The target is dihydroneopterin triphosphate diphosphatase from Pseudomonadota.

Target sequence: MLVVVYSVTQEVLCLLRTDYPDFWQSVTGSLLEGERPQEAALRELYEETGLCEADGTLVDCQHSAYFAIYPQWLHRYAPGVTTNLEHVFCFVMRTPQHICISHEHTKYCWLPKEEAIRIMASPSNQSAIKNFVK

Starting antibody Fv, each chain numbered sequentially: VH: QVQLVQSGAEVKKPGSSVKVSCKASGGTFSFYPISWVRQAPGQGLEYLGYIYLNSGRANYNEKFKGRVTITADKSTSTAYMELSSLRSEDTAVYYCARTPPWPSGDDDEEEVWGQGTMVTVSS VL: DVVMTQSPLSLPVTLGQPASISCRSSQSLLHRNGITALNWFQQRPGQSPRRLIYKVSNRDSGVPDRFSGSGSGTDFTLKISRVEAEDVGVYYCMQELDYPPTFGQGTKLEIK

Backbone model:
């Protein structure tokens, strides 16, 4: 799943991955066994940023698409799996805020929508920002 | 190497406006904002706001909202700061700087500062 | 806005001796992510400001190791272990936890 975190003034939260150079992303993660997409979205949001529903509103963008798994991460999936389903959520906040990143990321920043689109590594992440940050 | 070059000194009358330019060269600024800071003679530094050159998006210190306008010309890689309704208290050196995005959790990139533009407001 | 208060405002120092500059904020600069958003700037006579230290204690590239920063919460210190002639100027603390970033009044370091 993907959670695009943005402010009402269209600043987008960008997270730099620890395990790959220059890989900027939104909040992302896989569903746990028996977990619904919305439950996974809130869990990953909290785990990766420390944000919860007191800080903003989670919105289901009602968009799901299969994406190709990057070769460097294929080992995290069952043998023969080369695509995965991505559910898109937005987390809307009144203003940009400092967050609590996890060890999965080394840096964060808030960027205007257009700049965020330019730095995101994944085409699906870029499209989500373009289409759903209002 | 990244450089910021500002326009020359200006002398203005109270009630008028001033527009200071800040031209960026020697690197890319599409990712980093250009901030504006002023320093009155013998006094400290005061933040005015910032802009992203590529998108033209700006944000302001609320203290100056309504009197300050920050704009950009992407084709020349130039930011502008305009201050209206000038008062003698606006006499200061005005600096532009490349600064980390706000808010961010890591700002280990070097900041780059322009040379400053003296604006004197006197009757 | 977060108010930053420096002391002393004027600091005459003998060459080769240590110098210490204090900075106090009107609220804690510690974010719950563990980052403390306190920076130090130097402005030499006739020059633009230069960031020396970010996040309390991290020296910027090219900053001599005689400069060190420390502190937590609301109280912060910049130390120069052995003052050199080139260290003359004004020193500012700056917070960037809350927008807008705000600066202290400055401490003018002079050689006796």
């Amino acid at each position: 799943m993907l959670v695009v975190v943005y402010s009402v003034t269209q600043e987008v939260l960008c997270l730099l991955r620890t395990d790959y150079p220059d890989f900027w992303q939104s909040v992302t993660g896989s569903l746990l066994e028996g977990e619904r997409p919305q439950e996974a979205a809130l869990r990953e949001l909290y785990e990766e940023t420390g944000l919860c529903e007191a800080d903003g509103t989670l919105v289901d963008c009602q968009h799901s698409a299969y994406f190709a798994i990057y070769p460097q991460w294929l080992h995290r999936y069952a043998p023969g799996v080369t695509t995965n389903l991505e559910h898109v959520f937005c987390f809307v906040m009144r203003t940009p805020q400092h967050i609590c990143i996890s060890h999965e990321h080394t840096k964060y920043c808030w960027l205007p929508k257009e700049e965020a689109i330019r730095i995101m590594a994944s085409p699906s992440n870029q499209s989500a920002i373009k289409n759903f940050v209002k | 190497q990244v450089q910021l070059v500002q326009s020359g000194a200006e002398v203005k009358k109270p009630g008028s406006s001033v527009k200071v330019s800040c031209k960026a060269s020697g690197g890319t600024f599409s990712f980093y904002p250009i901030s504006w800071v002023r320093q009155a003679p013998g006094q400290g530094l005061e933040y005015l706001g910032y802009i992203y050159l590529n998108s033209g998006r700006a944000n302001y210190n609320e203290k100056f909202k309504g009197r300050v306008t920050i704009t950009a010309d992407k084709s020349t890689s130039t930011a502008y700061m305009e201050l209206s309704s000038l008062r003698s208290e606006d006499t200061a050196v005005y600096y532009c700087a490349r600064t980390p995005p706000w808010p961010s959790g890591d700002d280990d990139e070097e900041e780059v500062w322009g040379q400053g533009t003296m604006v004197t407001v006197s009757s | 806005d977060v108010v930053m208060t420096q002391s002393p405002l004027s600091l005459p120092v003998t060459l080769g001796q240590p110098a210490s500059i204090s900075c106090r904020s009107s609220q804690s600069l510690l974010h719950r992510n563990g980052i403390t958003a306190l920076n130090w700037f130097q402005q030499r006579p006739g020059q633009s400001p230069r960031r020396l230290i970010y996040k309390v204690s991290n020296r910027d590239s090219g900053v001599p190791d005689r400069f060190s920063g420390s502190g937590s919460g609301t109280d912060f210190t910049l130390k120069i272990s052995r003052v050199e002639a080139e260290d003359v100027g004004v020193y500012y603390c700056m917070q960037e936890l809350d927008y807008p970033p705000t600066f202290g009044q400055g401490t003018k370091l002079e050689i006796k």

Every structure here, and every gain, loss or tie in binding, is computed rather than measured.

## Mutant 1

Should heavy-chain Arg57 to Tyr go into affinity maturation?

Result: Optional; predicted binding is about the same. Arginine hydrogen-bonds to target Thr9 and Gln10 and forms a salt bridge with Glu114. Tyrosine trades these, apparently evenly, for packing and a hydrogen bond at target Glu11, and both touch Pro112. The template, meaning the best design so far, remains the starting antibody.

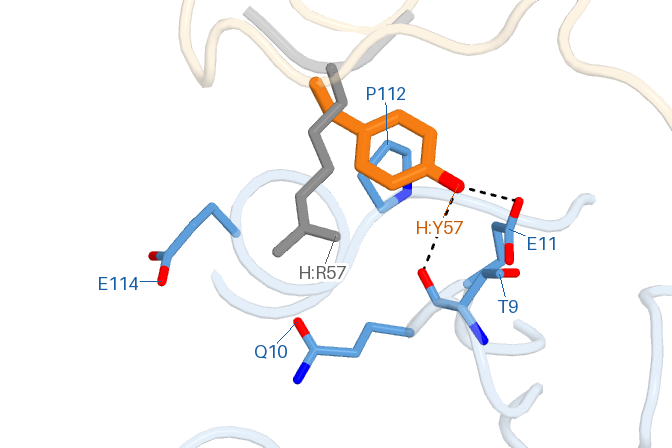
Heavy-chain Arg57 (gray) to Tyr (orange), with target Thr9, Gln10, Glu11, Pro112 and Glu114 in blue. Dashes in these pictures mark polar contacts in a single prediction; the description keeps to bonds found in a majority of the models.

## Mutant 2

Does heavy-chain Ser55 to Leu leave binding unchanged?

Result: No, predicted binding falls sharply. Serine rests against target Glu114, whereas the mutant cannot be placed reliably. A branched hydrocarbon may fit poorly beside this acidic surface.

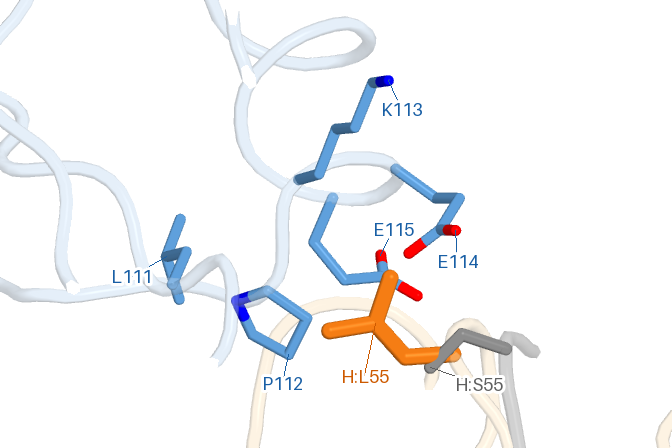
Heavy-chain Ser55 to Leu, overlaid on the template pose, with target Leu111 through Glu115.

## Mutant 3

Would heavy-chain Ser30 to Arg, Tyr52 to Arg and Pro103 to Leu be expected to raise or lower binding?

Result: Lower it greatly, most likely. In the template, Ser30 grazes target Glu115, Tyr52 covers target Leu111, Pro112 and Glu115, and Pro103 lies against target Pro96 through His98 and Trp110. The mutant's pose is uncertain, and no single replacement can be blamed.

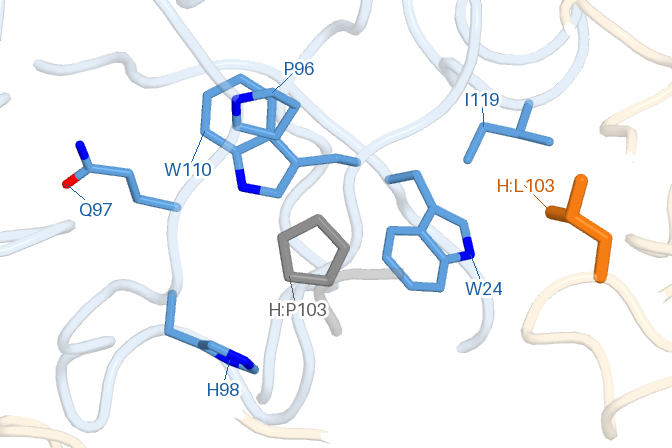
Heavy-chain Pro103 to Leu, overlaid on the template pose, with target Trp24, Pro96 through His98, Trp110 and Ile119.

## Mutant 4

Would light-chain Arg32 to Gln make the binder better?

Result: Probably not; it is predicted to be worse. Arginine hydrogen-bonds to the backbone of target Gly50. The shorter, neutral glutamine may not reach it, though there is no dependable pose to check.

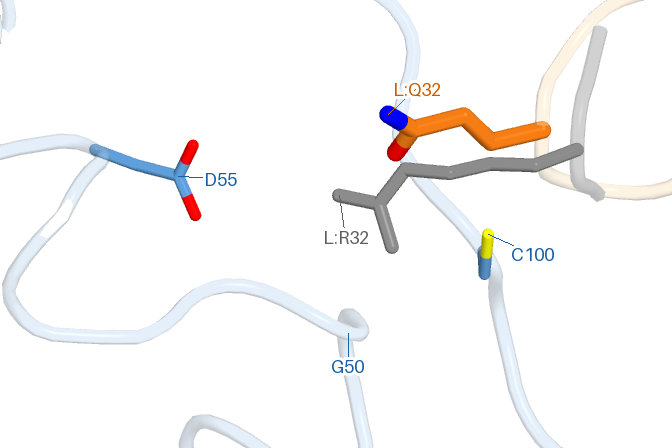
Light-chain Arg32 to Gln, overlaid on the template pose, with target Gly50, Asp55 and Cys100.

## Mutant 5

With heavy-chain Tyr52 to Met, Arg57 to Asn and Trp102 to Ser, does the antibody bind less or more avidly?

Result: Far less avidly, by prediction. The replacements remove a ring lying on target Pro112, a charge paired with target Glu114, and another ring brushing target Pro96, His98 and Trp110. The new contacts are unresolved, and the effects cannot be separated.

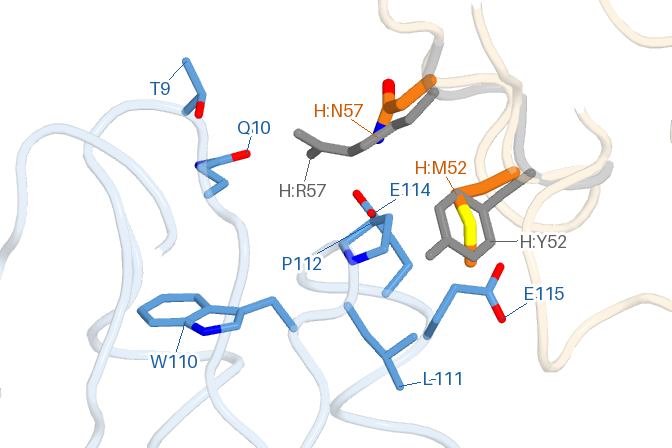
Heavy-chain Arg57 to Asn and Tyr52 to Met, overlaid on the template pose, with target Thr9, Gln10, Trp110 through Pro112, Glu114 and Glu115.

## Mutant 6

Should heavy-chain Asn54 to Trp go into affinity maturation?

Result: No; it severely undermines modelled binding. Asparagine only skims target Glu115 and Arg118. A bulky indole may not fit this charged edge of the helix, but no trustworthy pose shows where it goes.

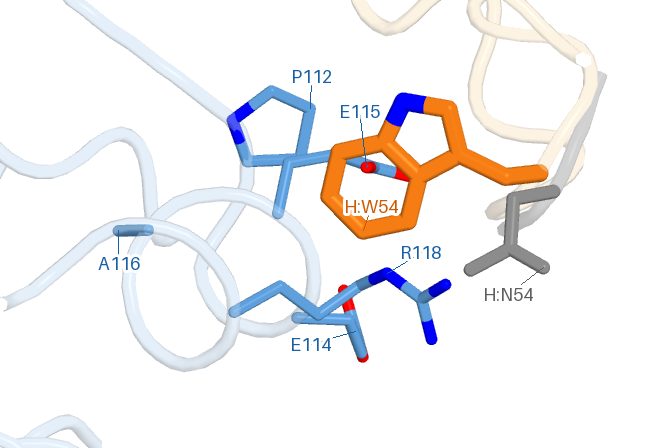
Heavy-chain Asn54 to Trp, overlaid on the template pose, with target Pro112, Glu114 through Ala116 and Arg118.

## Mutant 7

Does heavy-chain Ser55 to Ile, with light-chain Arg32 to Val and Leu97 to Gly, leave binding unchanged?

Result: No, computed binding drops steeply. The original residues meet target Glu114, Gly50 and, faintly, His98, respectively; the new ones cannot be located reliably. Mutants 2 and 4 make the first two replacements plausible suspects, although neither is tested alone.

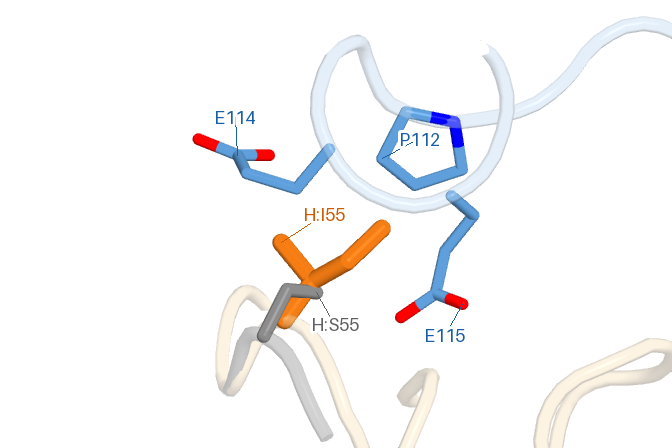
Heavy-chain Ser55 to Ile, overlaid on the template pose, with target Pro112, Glu114 and Glu115.

## Mutant 8

Would heavy-chain Ser55 to Tyr with light-chain Ala37 to Tyr be expected to raise or lower binding?

Result: Raise it, most likely. Where alanine has no steady contact, light-chain Tyr37 reaches target His98, packing against it and forming a hydrogen bond. Heavy-chain position 55 shifts from target Glu114 to Pro112, and its tolerance of tyrosine here suggests that size alone does not explain mutant 2.

Nearby, heavy-chain Tyr50 gains a hydrogen bond to target Glu11, while heavy-chain Tyr52 loses some packing. Neither replacement can take sole credit, and both enter the template.

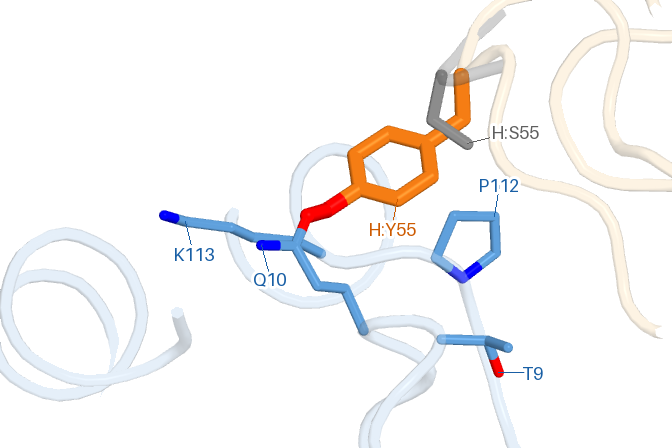
Heavy-chain Ser55 to Tyr in the mutant's pose, with target Thr9, Gln10, Pro112 and Lys113.

## Mutant 9

Would light-chain Asn33 to Phe and Tyr37 to Thr make the binder better?

Result: Probably not; the prediction is far worse. Phenylalanine cannot reproduce asparagine's side-chain hydrogen bond to the backbone of target Ile99, and threonine may be too short to bond with target His98. Both explanations are inferences, since the mutant has no clear pose.

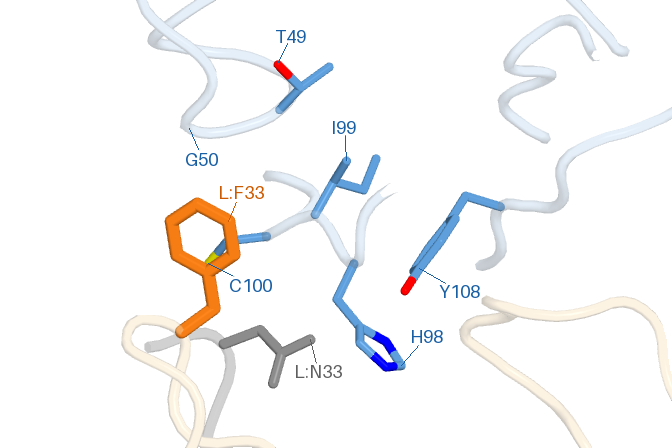
Light-chain Asn33 to Phe, with target Thr49, Gly50, His98 through Cys100 and Tyr108.

## Mutant 10

Does the heavy-chain Pro103 to Tyr mutant bind less or more avidly than the template?

Result: More avidly, as modelled. Proline contacts target Pro96 through His98 and Trp110, whereas tyrosine lies against target Cys109. This exchange does not obviously explain the gain. Tyr103 joins the template.

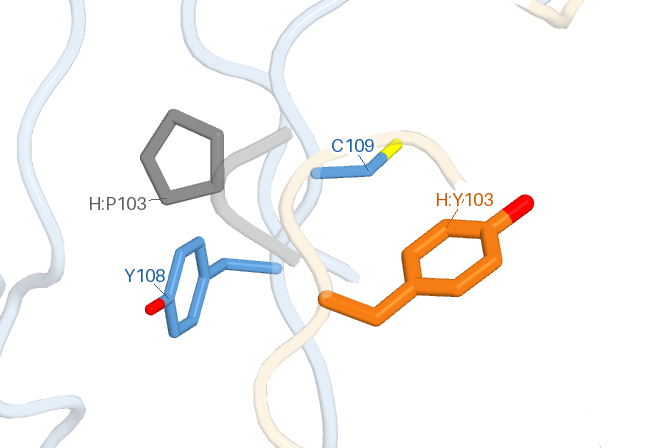
Heavy-chain Pro103 to Tyr in the mutant's pose, with target Tyr108 and Cys109.

## Mutant 11

Should heavy-chain Tyr50 to Trp go into affinity maturation?

Result: No; it is expected to weaken binding. Tryptophan still touches target Glu11 but loses the hydrogen bond, suggesting that tyrosine's hydroxyl matters. Heavy-chain Arg57 also loses its bond to the backbone of target Lys134.

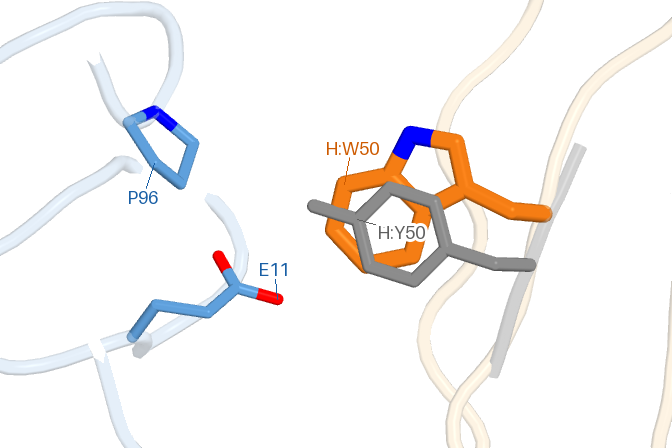
Heavy-chain Tyr50 to Trp, with target Glu11 and Pro96.

## Mutant 12

Does heavy-chain Arg57 to Lys leave binding unchanged?

Result: Yes, roughly, in the prediction. Lysine stays against target Thr9 but lacks arginine's hydrogen bonds to the backbones of target Val8 and Lys134. New bonds from heavy-chain Tyr55 to target Gln10 and from the heavy-chain Tyr103 backbone to target Tyr108 may compensate. The template keeps arginine.

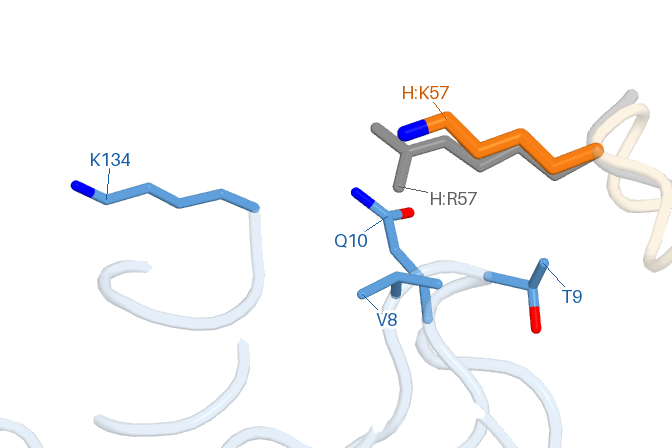
Heavy-chain Arg57 to Lys, with target Val8 through Gln10 and Lys134.

## Mutant 13

Would heavy-chain Tyr50 to Ile be expected to raise or lower binding?

Result: Lower it substantially, most likely. Isoleucine has neither the ring nor the hydroxyl that tyrosine presents to target Glu11. That may be why it fares worse than tryptophan, although its own placement is uncertain.

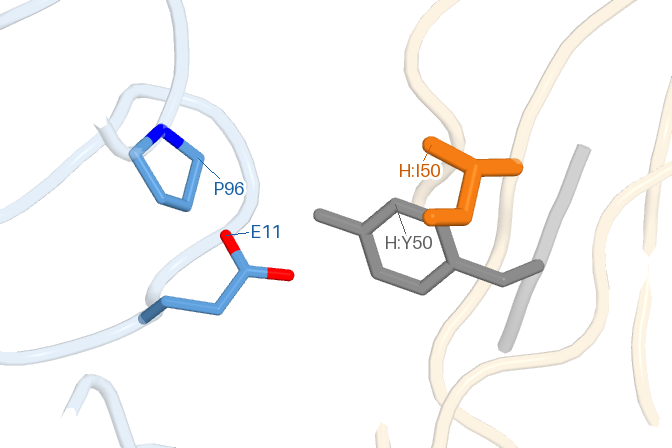
Heavy-chain Tyr50 to Ile, with target Glu11 and Pro96.

## Mutant 14

Would light-chain Asn33 to Tyr and Tyr37 to Asn make the binder better?

Result: Probably not; computed binding is much weaker. The swap alters the side chains that hydrogen-bond to target Ile99 and His98, and no convincing pose emerges. As in mutant 9, a ring at position 33 may crowd the target loop.

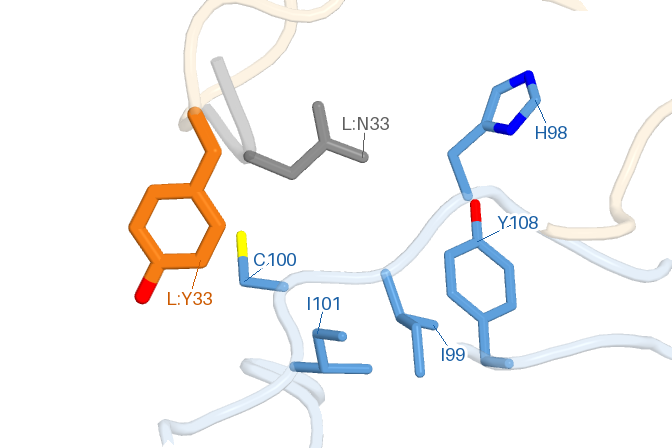
Light-chain Asn33 to Tyr, overlaid on the template pose, with target His98 through Ile101 and Tyr108.

## Mutant 15

With light-chain Tyr37 to Asn alone, does the antibody bind less or more avidly?

Result: Less avidly, by prediction. Asparagine still touches target His98 but makes no hydrogen bond, supporting a role for tyrosine's reach. The loss is milder than in mutant 14, implying that replacing light-chain Asn33 adds harm there.

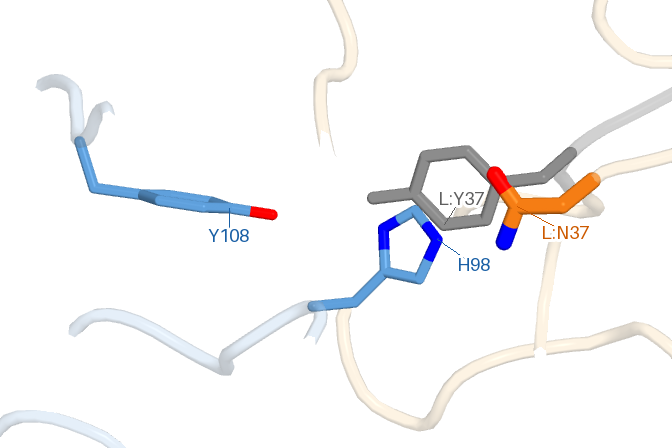
Light-chain Tyr37 to Asn, with target His98 and Tyr108.

## Mutant 16

Should heavy-chain Tyr55 to Ser, Arg57 to Val and Tyr103 to Phe go into affinity maturation?

Result: Yes; together they boost predicted binding. Ser55 keeps contact with target Pro112. Val57 gives up arginine's bonds to the target backbone and settles against target Glu11 and Pro112. The ring at 103 moves from target Cys109 to Pro96 through His98, and its backbone bonds to target Trp110. Closer packing may underlie the gain, but no replacement is isolated. All three enter the template.

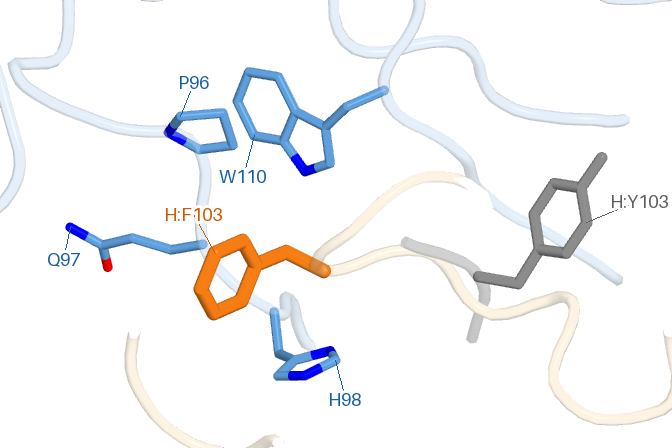
Heavy-chain Tyr103 to Phe in the mutant's pose, with target Pro96 through His98 and Trp110.

## Mutant 17

Does heavy-chain Val57 to Tyr leave binding unchanged?

Result: No, modelled binding goes up. Tyrosine retains valine's contacts and adds hydrogen bonds to target Glu11 and the Thr9 backbone. These plausibly outweigh losses elsewhere, including a bond from heavy-chain Ser30 to target Glu115. Tyr57 is carried forward. Its tie in mutant 1 is against a different residue, in different surroundings.

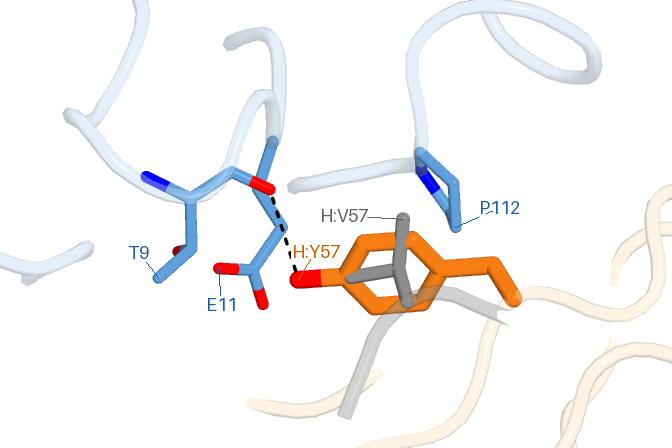
Heavy-chain Val57 to Tyr, with target Thr9, Glu11 and Pro112.

## The design and its interface

Mutant 17 is the best overall and is predicted to bind far better than the start. It differs by heavy-chain Arg57 to Tyr and Pro103 to Phe, and light-chain Ala37 to Tyr.

Final sequence: VH: QVQLVQSGAEVKKPGSSVKVSCKASGGTFSFYPISWVRQAPGQGLEYLGYIYLNSGYANYNEKFKGRVTITADKSTSTAYMELSSLRSEDTAVYYCARTPPWFSGDDDEEEVWGQGTMVTVSS VL: DVVMTQSPLSLPVTLGQPASISCRSSQSLLHRNGITYLNWFQQRPGQSPRRLIYKVSNRDSGVPDRFSGSGSGTDFTLKISRVEAEDVGVYYCMQELDYPPTFGQGTKLEIK

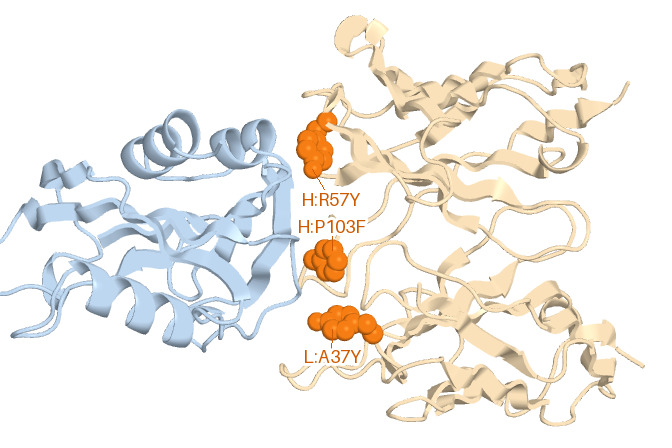
The final complex, with the target pale blue, the binder pale orange and side chains that differ from the start as orange spheres.

The predictions favor tyrosines that both pack and hydrogen-bond: heavy-chain 50 and 57 around target Glu11, and light-chain 37 at target His98. They also favor an aromatic ring at heavy-chain 103, where phenylalanine covers target Pro96 through His98 and Trp110. Heavy-chain Phe31, Tyr52 and Pro101 supply further packing along the target strand and helix between Cys109 and Ile119.

Around this core, the preferred side chains are polar. Compact light-chain Asn33 bonds to the target Ile99 backbone, while heavy-chain Asn54 and Ser55 bond to target Arg118 and Glu115. Salt bridges link light-chain Arg32 to target Asp55 and heavy-chain Asp106 to target Lys107.

The predictions argue against tryptophan or isoleucine at heavy-chain 50, tryptophan at 54 and branched hydrocarbons at 55. On the light chain, they disfavor removing Arg32, placing a ring at 33 or shortening Tyr37.